Interviewer: What surface does this minibinder cover on its target, a DUF4399 domain-containing protein from the CS clade?

Designer: Mostly loops and short stretches of strand, mixing acidic, aromatic and aliphatic side chains with exposed backbone. All structures and outcomes here are computed, not measured.

Interviewer: The target sequence is MIASPLLAAPAPSLASVTFLNVDNGATVSSPVHLELAVKGYDVWPASEGVVPGTGHFHVIVDRASSEKLEEGDVIPFDATHLHYGKGQVSVDVPLTPGKHTLTLQFANALHESYGEAEREDISITVQ

The starting binder, our first template, is QHYAISERKDKYNVHLRIPGLKPPGNDTYDPADAFKVFSYPKSLTLEEVKEKAEELVKAYGLV

Computed backbone of the complex, before any changes:
Amino acid sequence: MIASPLLAAPAPSLASVTFLNVDNGATVSSPVHLELAVKGYDVWPASEGVVPGTGHFHVIVDRASSEKLEEGDVIPFDATHLHYGKGQVSVDVPLTPGKHTLTLQFANALHESYGEAEREDISITVQ
Amino acid sequence: QHYAISERKDKYNVHLRIPGLKPPGNDTYDPADAFKVFSYPKSLTLEEVKEKAEELVKAYGLV
Repeated sequence: MIASPLLAAPAPSLASVTFLNVDNGATVSSPVHLELAVKGYDVWPASEGVVPGTGHFHVIVDRASSEKLEEGDVIPFDATHLHYGKGQVSVDVPLTPGKHTLTLQFANALHESYGEAEREDISITVQ
Repeated sequence: QHYAISERKDKYNVHLRIPGLKPPGNDTYDPADAFKVFSYPKSLTLEEVKEKAEELVKAYGLV
């Protein structure tokens, strides 16, 4: 059989991290409730130290178009980079009404990004 | 322990643990795992970076 370069339907584009309960384009109320998941890693508190294959979530507000966190980049320590270093996977984020972006970024215990494959960006409207 | 060092392709990062460090307007950080980061060029040896880290520990009163 000669394989066609026209493959089957495009595979779903899945980030290894996911906002499980909020789709891109959603309209939500504040505080915005988020359920967070990662594939291929275990979610651990940062207090356990750097262990390969483990990490924790950061939720980054209003940086999706302006910030790139390559593998090894330290996630900034400021008001828009929310840090769930106790291994939280279910969180509430107070946000002002209007349009926001959220970035889900997985990072090691030193808050160093695992890179683009462990990142998802969504746009939301908060009422 | 007051710091950790990570190595990247073109720099070393010193992650200085500062108890109680929190950014204004952001309550999500666990004080026990909050770090301030200092970067040093690879022209320094690891031993020199460790010396810089020890200077930071003293400067921040973490001894």

How do they meet?

Designer: The binder's strands face target Glu112 and Leu110, while its long loop runs past target Phe77 and His83. Throughout, residues numbered below 40 are the binder's and the rest are the target's.

Interviewer: I need predicted binding at least as good as the template's. Does His15→Glu with Pro23→Tyr clear that bar?

Designer: No, it falls far short, with no reliable placement. His15, on the second strand, hydrogen-bonds to Glu112 and touches Leu110, while Pro23 rests against Phe77 and Asp78. Glutamate may repel Glu112, though either edit could be responsible.

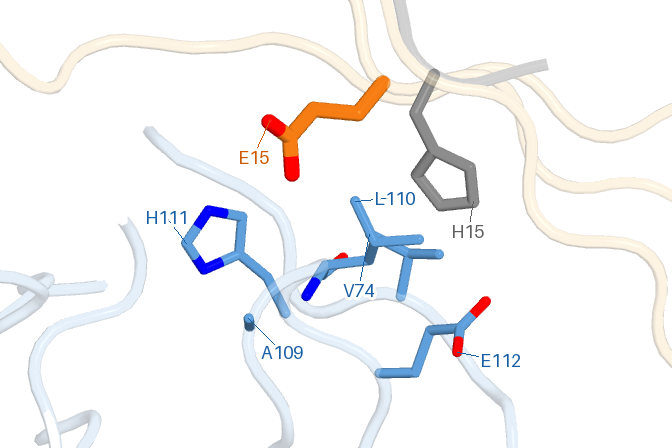
His15→Glu near target Leu110 and Glu112, with the old side chain gray, the new one orange and target residues blue. Here and below, any dashes link polar atoms that lie close in one sampled model; the description keeps to bonds found in a majority of the models.

Interviewer: Your verdict on Arg8→Lys, Leu21→Ala and Pro23→Leu: tighter, looser or the same?

Designer: Much looser, by prediction, and the pose is uncertain. Arg8, on the first strand, forms a salt bridge with Glu112, and lysine keeps the charge with less reach. Both loop edits alter residues touching Phe77.

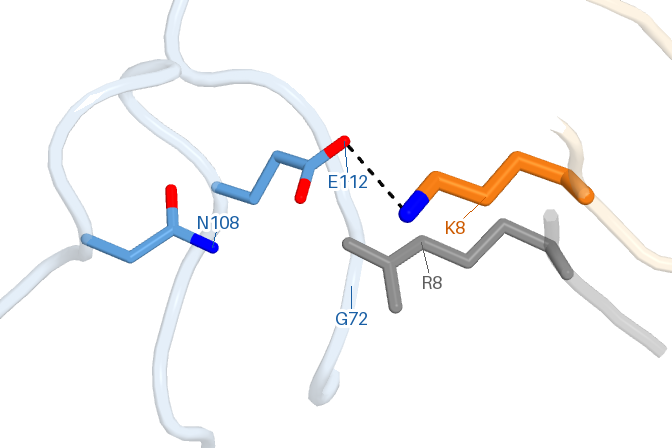
Arg8→Lys beside target Gly72 and Glu112.

Interviewer: Is the mutant with Pro23→Asp and Pro24→Leu stronger?

Designer: No, it is predicted weaker, again without a dependable pose. Pro24 only grazes Ala79, but replacing both prolines may slacken the loop, and aspartate brings negative charge toward Asp78.

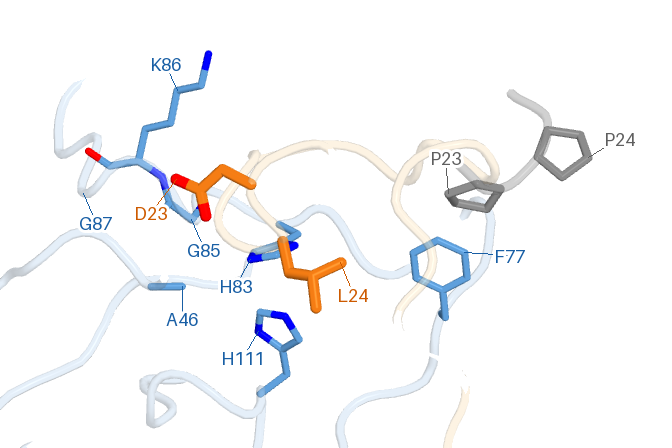
Pro23→Asp and Pro24→Leu laid onto the template's pose, with target Phe77 and His83.

Interviewer: Does Leu21→Ala with Pro23→Val at least match the template?

Designer: No, its predicted binding falls short. Valine keeps proline's contacts, and Tyr29 gains a hydrogen bond to Asp78's backbone, but alanine loses Phe77. Reduced nonpolar contact or a floppier loop could explain it.

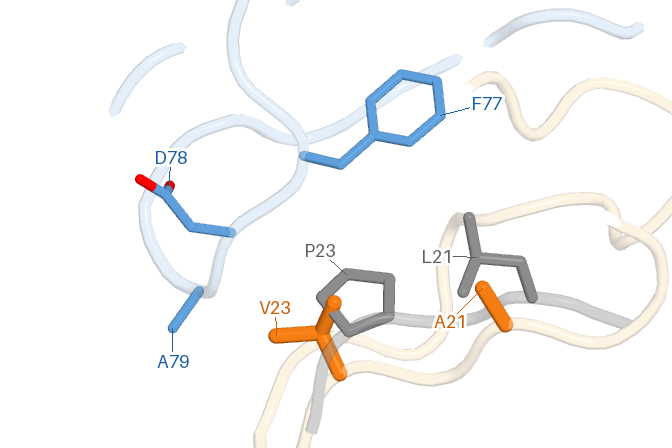
Pro23→Val and Leu21→Ala near target Phe77, Asp78 and Ala79.

Interviewer: Tighter or looser with Asp30→Glu and Ala34→Val?

Designer: Looser, in the model. These loop positions still touch Lys86 and Phe77, respectively. Elsewhere, Arg8 switches its salt bridge from Glu112 to Asp73, Leu21 leaves Phe77, and Thr28 stops resting against His83. The larger side chains may nudge the fit.

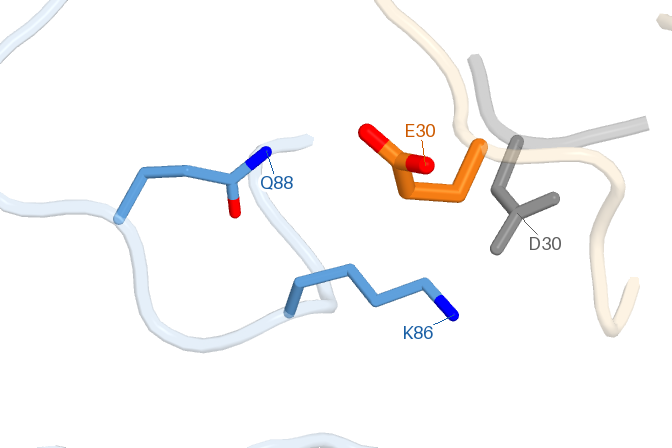
Asp30→Glu beside target Lys86 and Gln88.

Interviewer: Do Lys22→Leu, Asp30→Ser and Phe35→Trp make a stronger binder?

Designer: No, a weaker one is expected, and its placement is unresolved. In the template's loop, Lys22 skims Phe77 and Phe35 nestles against Leu110 and His111. Tryptophan may fit poorly there, while serine removes a charge near Lys86.

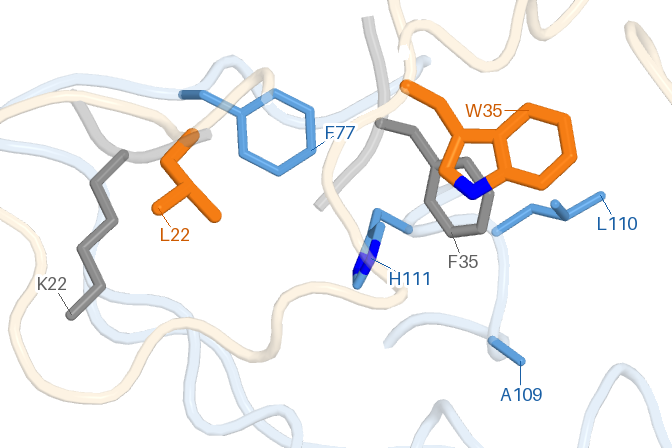
Phe35→Trp and Lys22→Leu with target Phe77, Leu110 and His111.

Interviewer: Does Arg8→Lys with Tyr29→Gly meet the template's standard?

Designer: No, it is predicted far below it, with no trustworthy pose. Tyr29 lies against Phe77 and His83 and hydrogen-bonds to the backbone of Pro76 and His81. Glycine removes that whole side chain, though the lysine may also cost something.

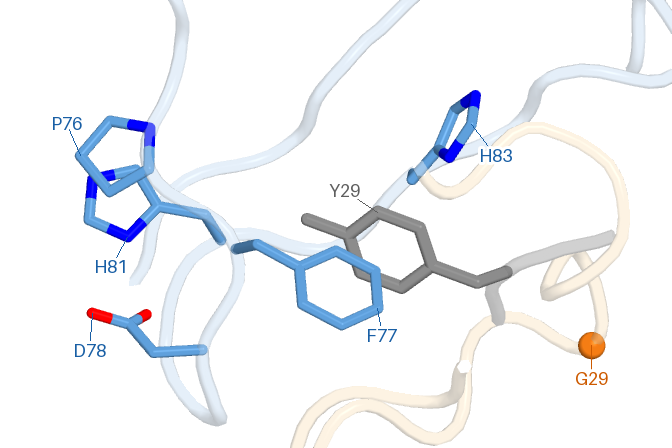
Tyr29→Gly laid onto the template's pose near target Pro76, Phe77, His81 and His83.

Interviewer: What is the verdict on Arg8→His, Gly25→Tyr and Val37→Asn?

Designer: Much tighter, by prediction, so this becomes the template. His8 replaces the salt bridge with hydrogen bonds to Glu71 and Glu112. Tyr25 finds no lasting partner, and Asn37, on the third strand, still touches Val74. The binder shifts: Lys11 pairs with Asp73, and Asn13 bonds to Glu112 and Gly72's backbone, while Ala4 leaves Leu110 and Leu21 leaves Phe77. The wider polar network plausibly helps, but no edit earns sole credit.

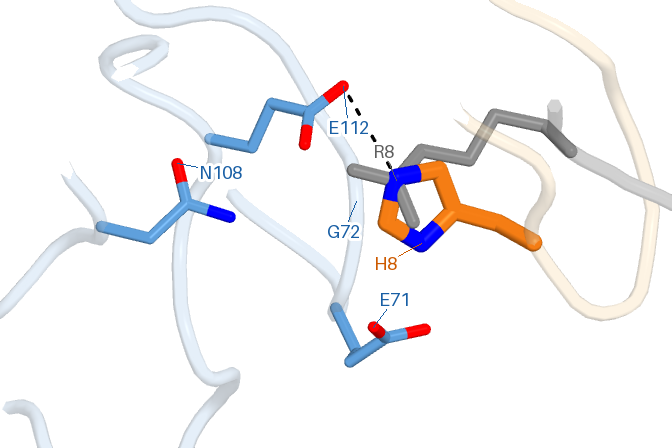
Arg8→His among target Glu71, Gly72 and Glu112.

Interviewer: Is the mutant with Thr28→Trp and Asp33→Phe stronger than this new template?

Designer: No, it is modelled as much weaker. Thr28 hydrogen-bonds to His83's backbone, and its own backbone bonds to Gly85, Lys86 and Gln88. Tryptophan merely brushes His83. Phe33 loses aspartate's hold on Ala46, Ser47 and His111, so both loop anchors go.

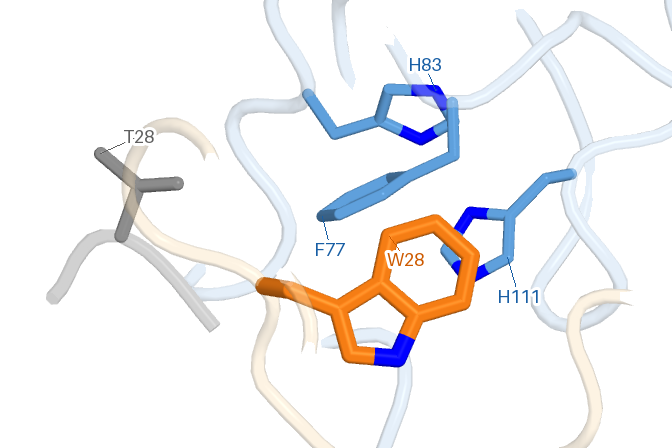
Thr28→Trp with target Phe77, His83 and His111, the old binder laid onto the new pose.

Interviewer: Does Tyr25→Leu with Asp27→Glu clear the bar?

Designer: Yes, and it is predicted to surpass it, so both edits carry forward. Leucine settles against Ala79, which tyrosine did not hold, and Glu27 keeps the backbone bond to Lys86. Asn13 also reaches Val74. Added nonpolar contact may outweigh Asp10 now sitting near the like-charged Glu70.

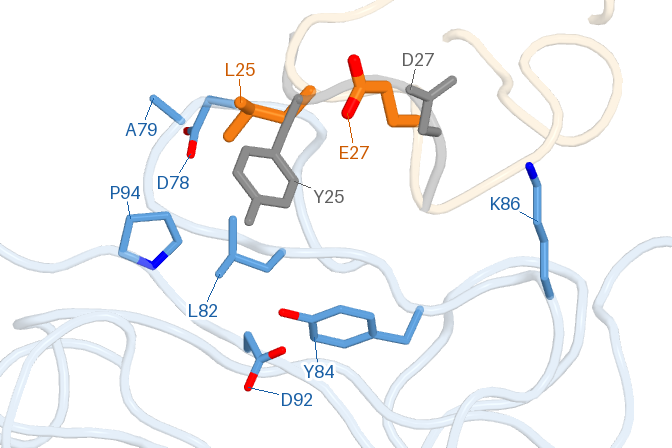
Tyr25→Leu and Asp27→Glu with target Ala79, Tyr84 and Lys86.

Interviewer: How would you call Asp10→Met, Leu25→Glu and Glu27→Asn?

Designer: Much looser, as computed. Methionine removes the like-charge pairing but finds no partner, and Glu25 loses Ala79. Asn27 bonds to the backbone of Asp78, His81 and His83, while Thr28 loses its bonds to Gly85, Lys86 and Gln88. That looks like a poor trade.

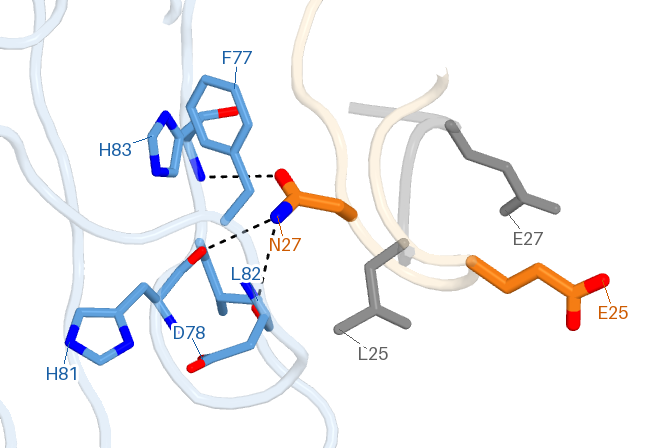
Glu27→Asn and Leu25→Glu near target Asp78, His81 and His83, the old binder laid onto the new pose.

Interviewer: Do Ser6→Asp, Thr28→Arg and Phe35→Tyr strengthen binding?

Designer: No, the prediction is far weaker, without a settled pose. Ser6, on the first strand, hydrogen-bonds to Glu112, which aspartate would probably repel. Arginine may not fit threonine's niche, and tyrosine adds a hydroxyl near Leu110.

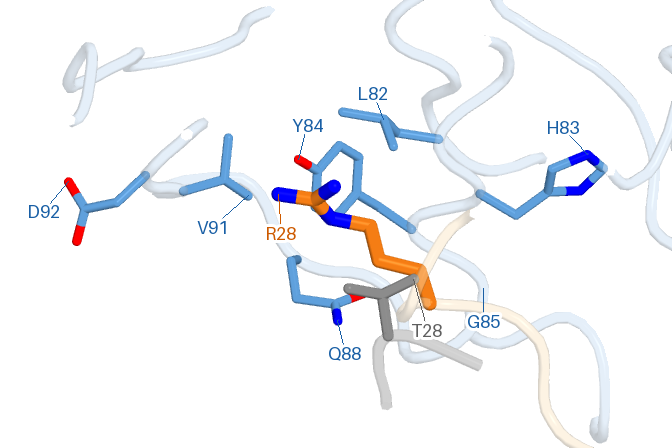
Thr28→Arg laid onto the template's pose near target His83, Tyr84 and Gln88.

Interviewer: Is Thr28→Leu with Asp30→Asn at least as good as the template?

Designer: No, it is expected to fall far short. The binder shifts, and Leu28, lacking a hydroxyl, touches Phe77 instead of bonding along the target's backbone. Asn30 loses a faint contact with Lys86, and Glu27's bond there disappears too.

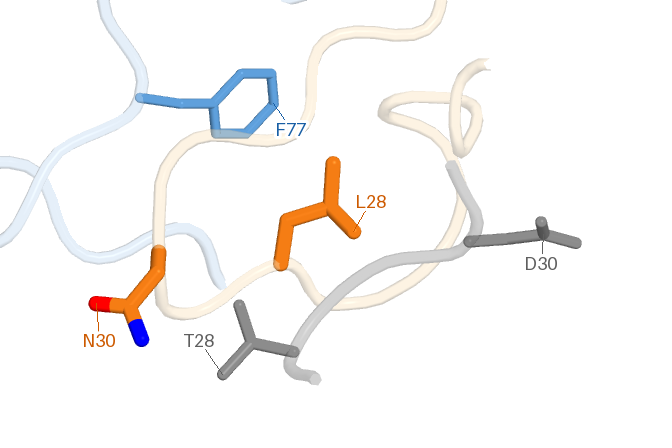
Thr28→Leu and Asp30→Asn with target Phe77, the old binder laid onto the new pose.

Interviewer: Tighter, looser or the same for His8→Lys, Asn13→His and Glu27→Asp?

Designer: Far looser, by prediction, with no clear docking position. His8 and Asn13 both hydrogen-bond to Glu112, so their shapes may matter more than added positive charge. Glu27 bonds through its backbone, leaving the aspartate's role unexplained.

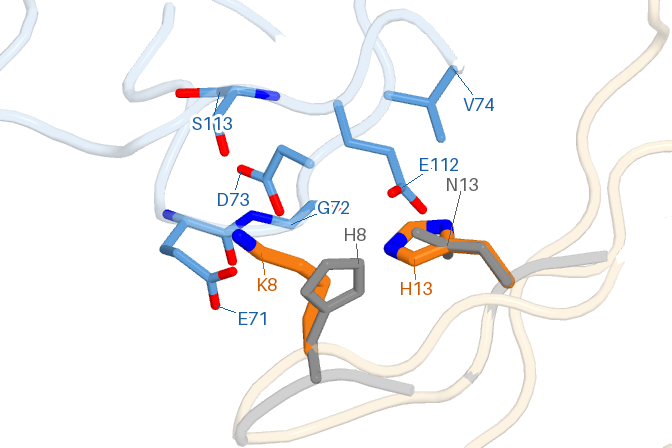
His8→Lys and Asn13→His laid onto the template's pose near target Glu71, Gly72 and Glu112.

Interviewer: Is the mutant with Lys9→Leu and Tyr29→Phe stronger?

Designer: No, much weaker in the model. Position 9, in a loop, loses only a glancing contact with Glu71. Phe29 keeps Phe77 but loses His83, while Leu25 leaves Ala79 and Thr28 loses its Lys86 bond. Tyrosine's hydroxyl may help seat the loop, though it makes no listed hydrogen bond to the target in this template.

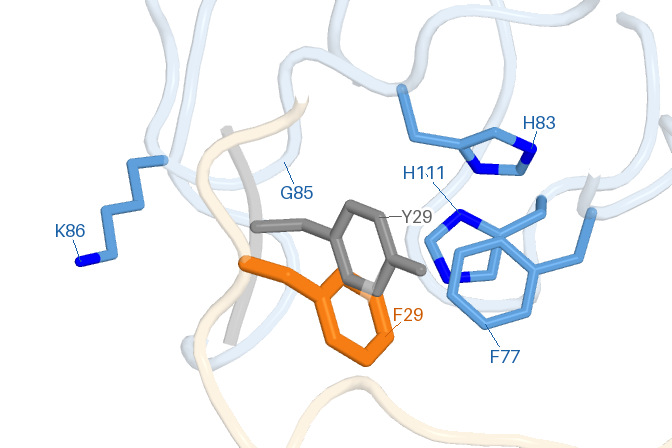
Tyr29→Phe near target Phe77 and His83.

Interviewer: Do Thr28→Trp, Ala34→Trp and Phe35→Leu reach the bar?

Designer: No, predicted binding falls far short. Trp28 leans on Leu82 and Tyr84 without threonine's hydrogen bonds, Trp34 loses Phe77, and Leu35 keeps Leu110 but not His111. Pro23, Leu25 and Glu27 also lose their partners, suggesting that the extra bulk unseats the loop.

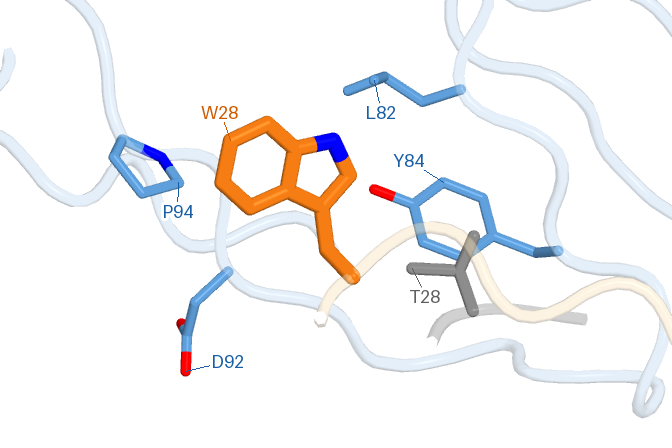
Thr28→Trp beside target Leu82 and Tyr84, the old binder laid onto the new pose.

Interviewer: Which design comes out best overall?

Designer: The one carrying Arg8→His, Gly25→Leu, Asp27→Glu and Val37→Asn. It is predicted to bind far better than the start, with a confidently modelled interface.

Its sequence is QHYAISEHKDKYNVHLRIPGLKPPLNETYDPADAFKNFSYPKSLTLEEVKEKAEELVKAYGLV

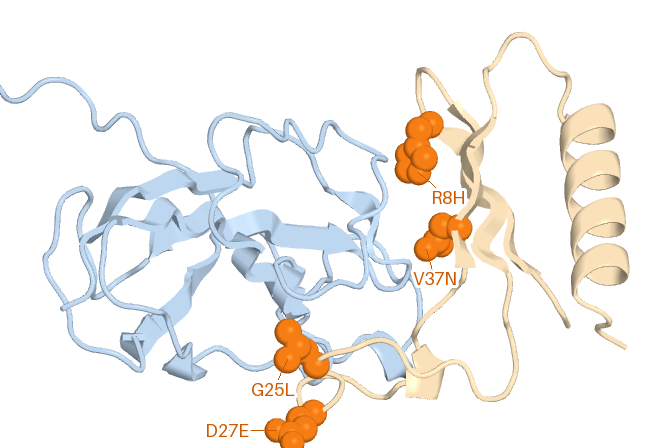
The final complex, with the target pale blue, the binder pale orange and side chains that differ from the start as orange spheres.

Interviewer: So what does this target want from a binder?

Designer: The predictions favor mostly neutral hydrogen-bonding groups around target Glu112, namely Ser6, His8, Asn13 and His15, with Lys11 pairing with Asp73. In the loop, they favor small, polar Thr28 against the target's backbone, Glu27 beside it, and Asp33 at Ser47. Pro23, Tyr29 and a small Ala34 cover Phe77, Leu25 meets Ala79, and Phe35 covers Leu110 and His111.

They disfavor acids facing Glu112, lysine at position 8, larger side chains at 28 or 34, and replacing Pro23, Tyr29 or Phe35. Because every mutant combines edits, each preference remains an inference.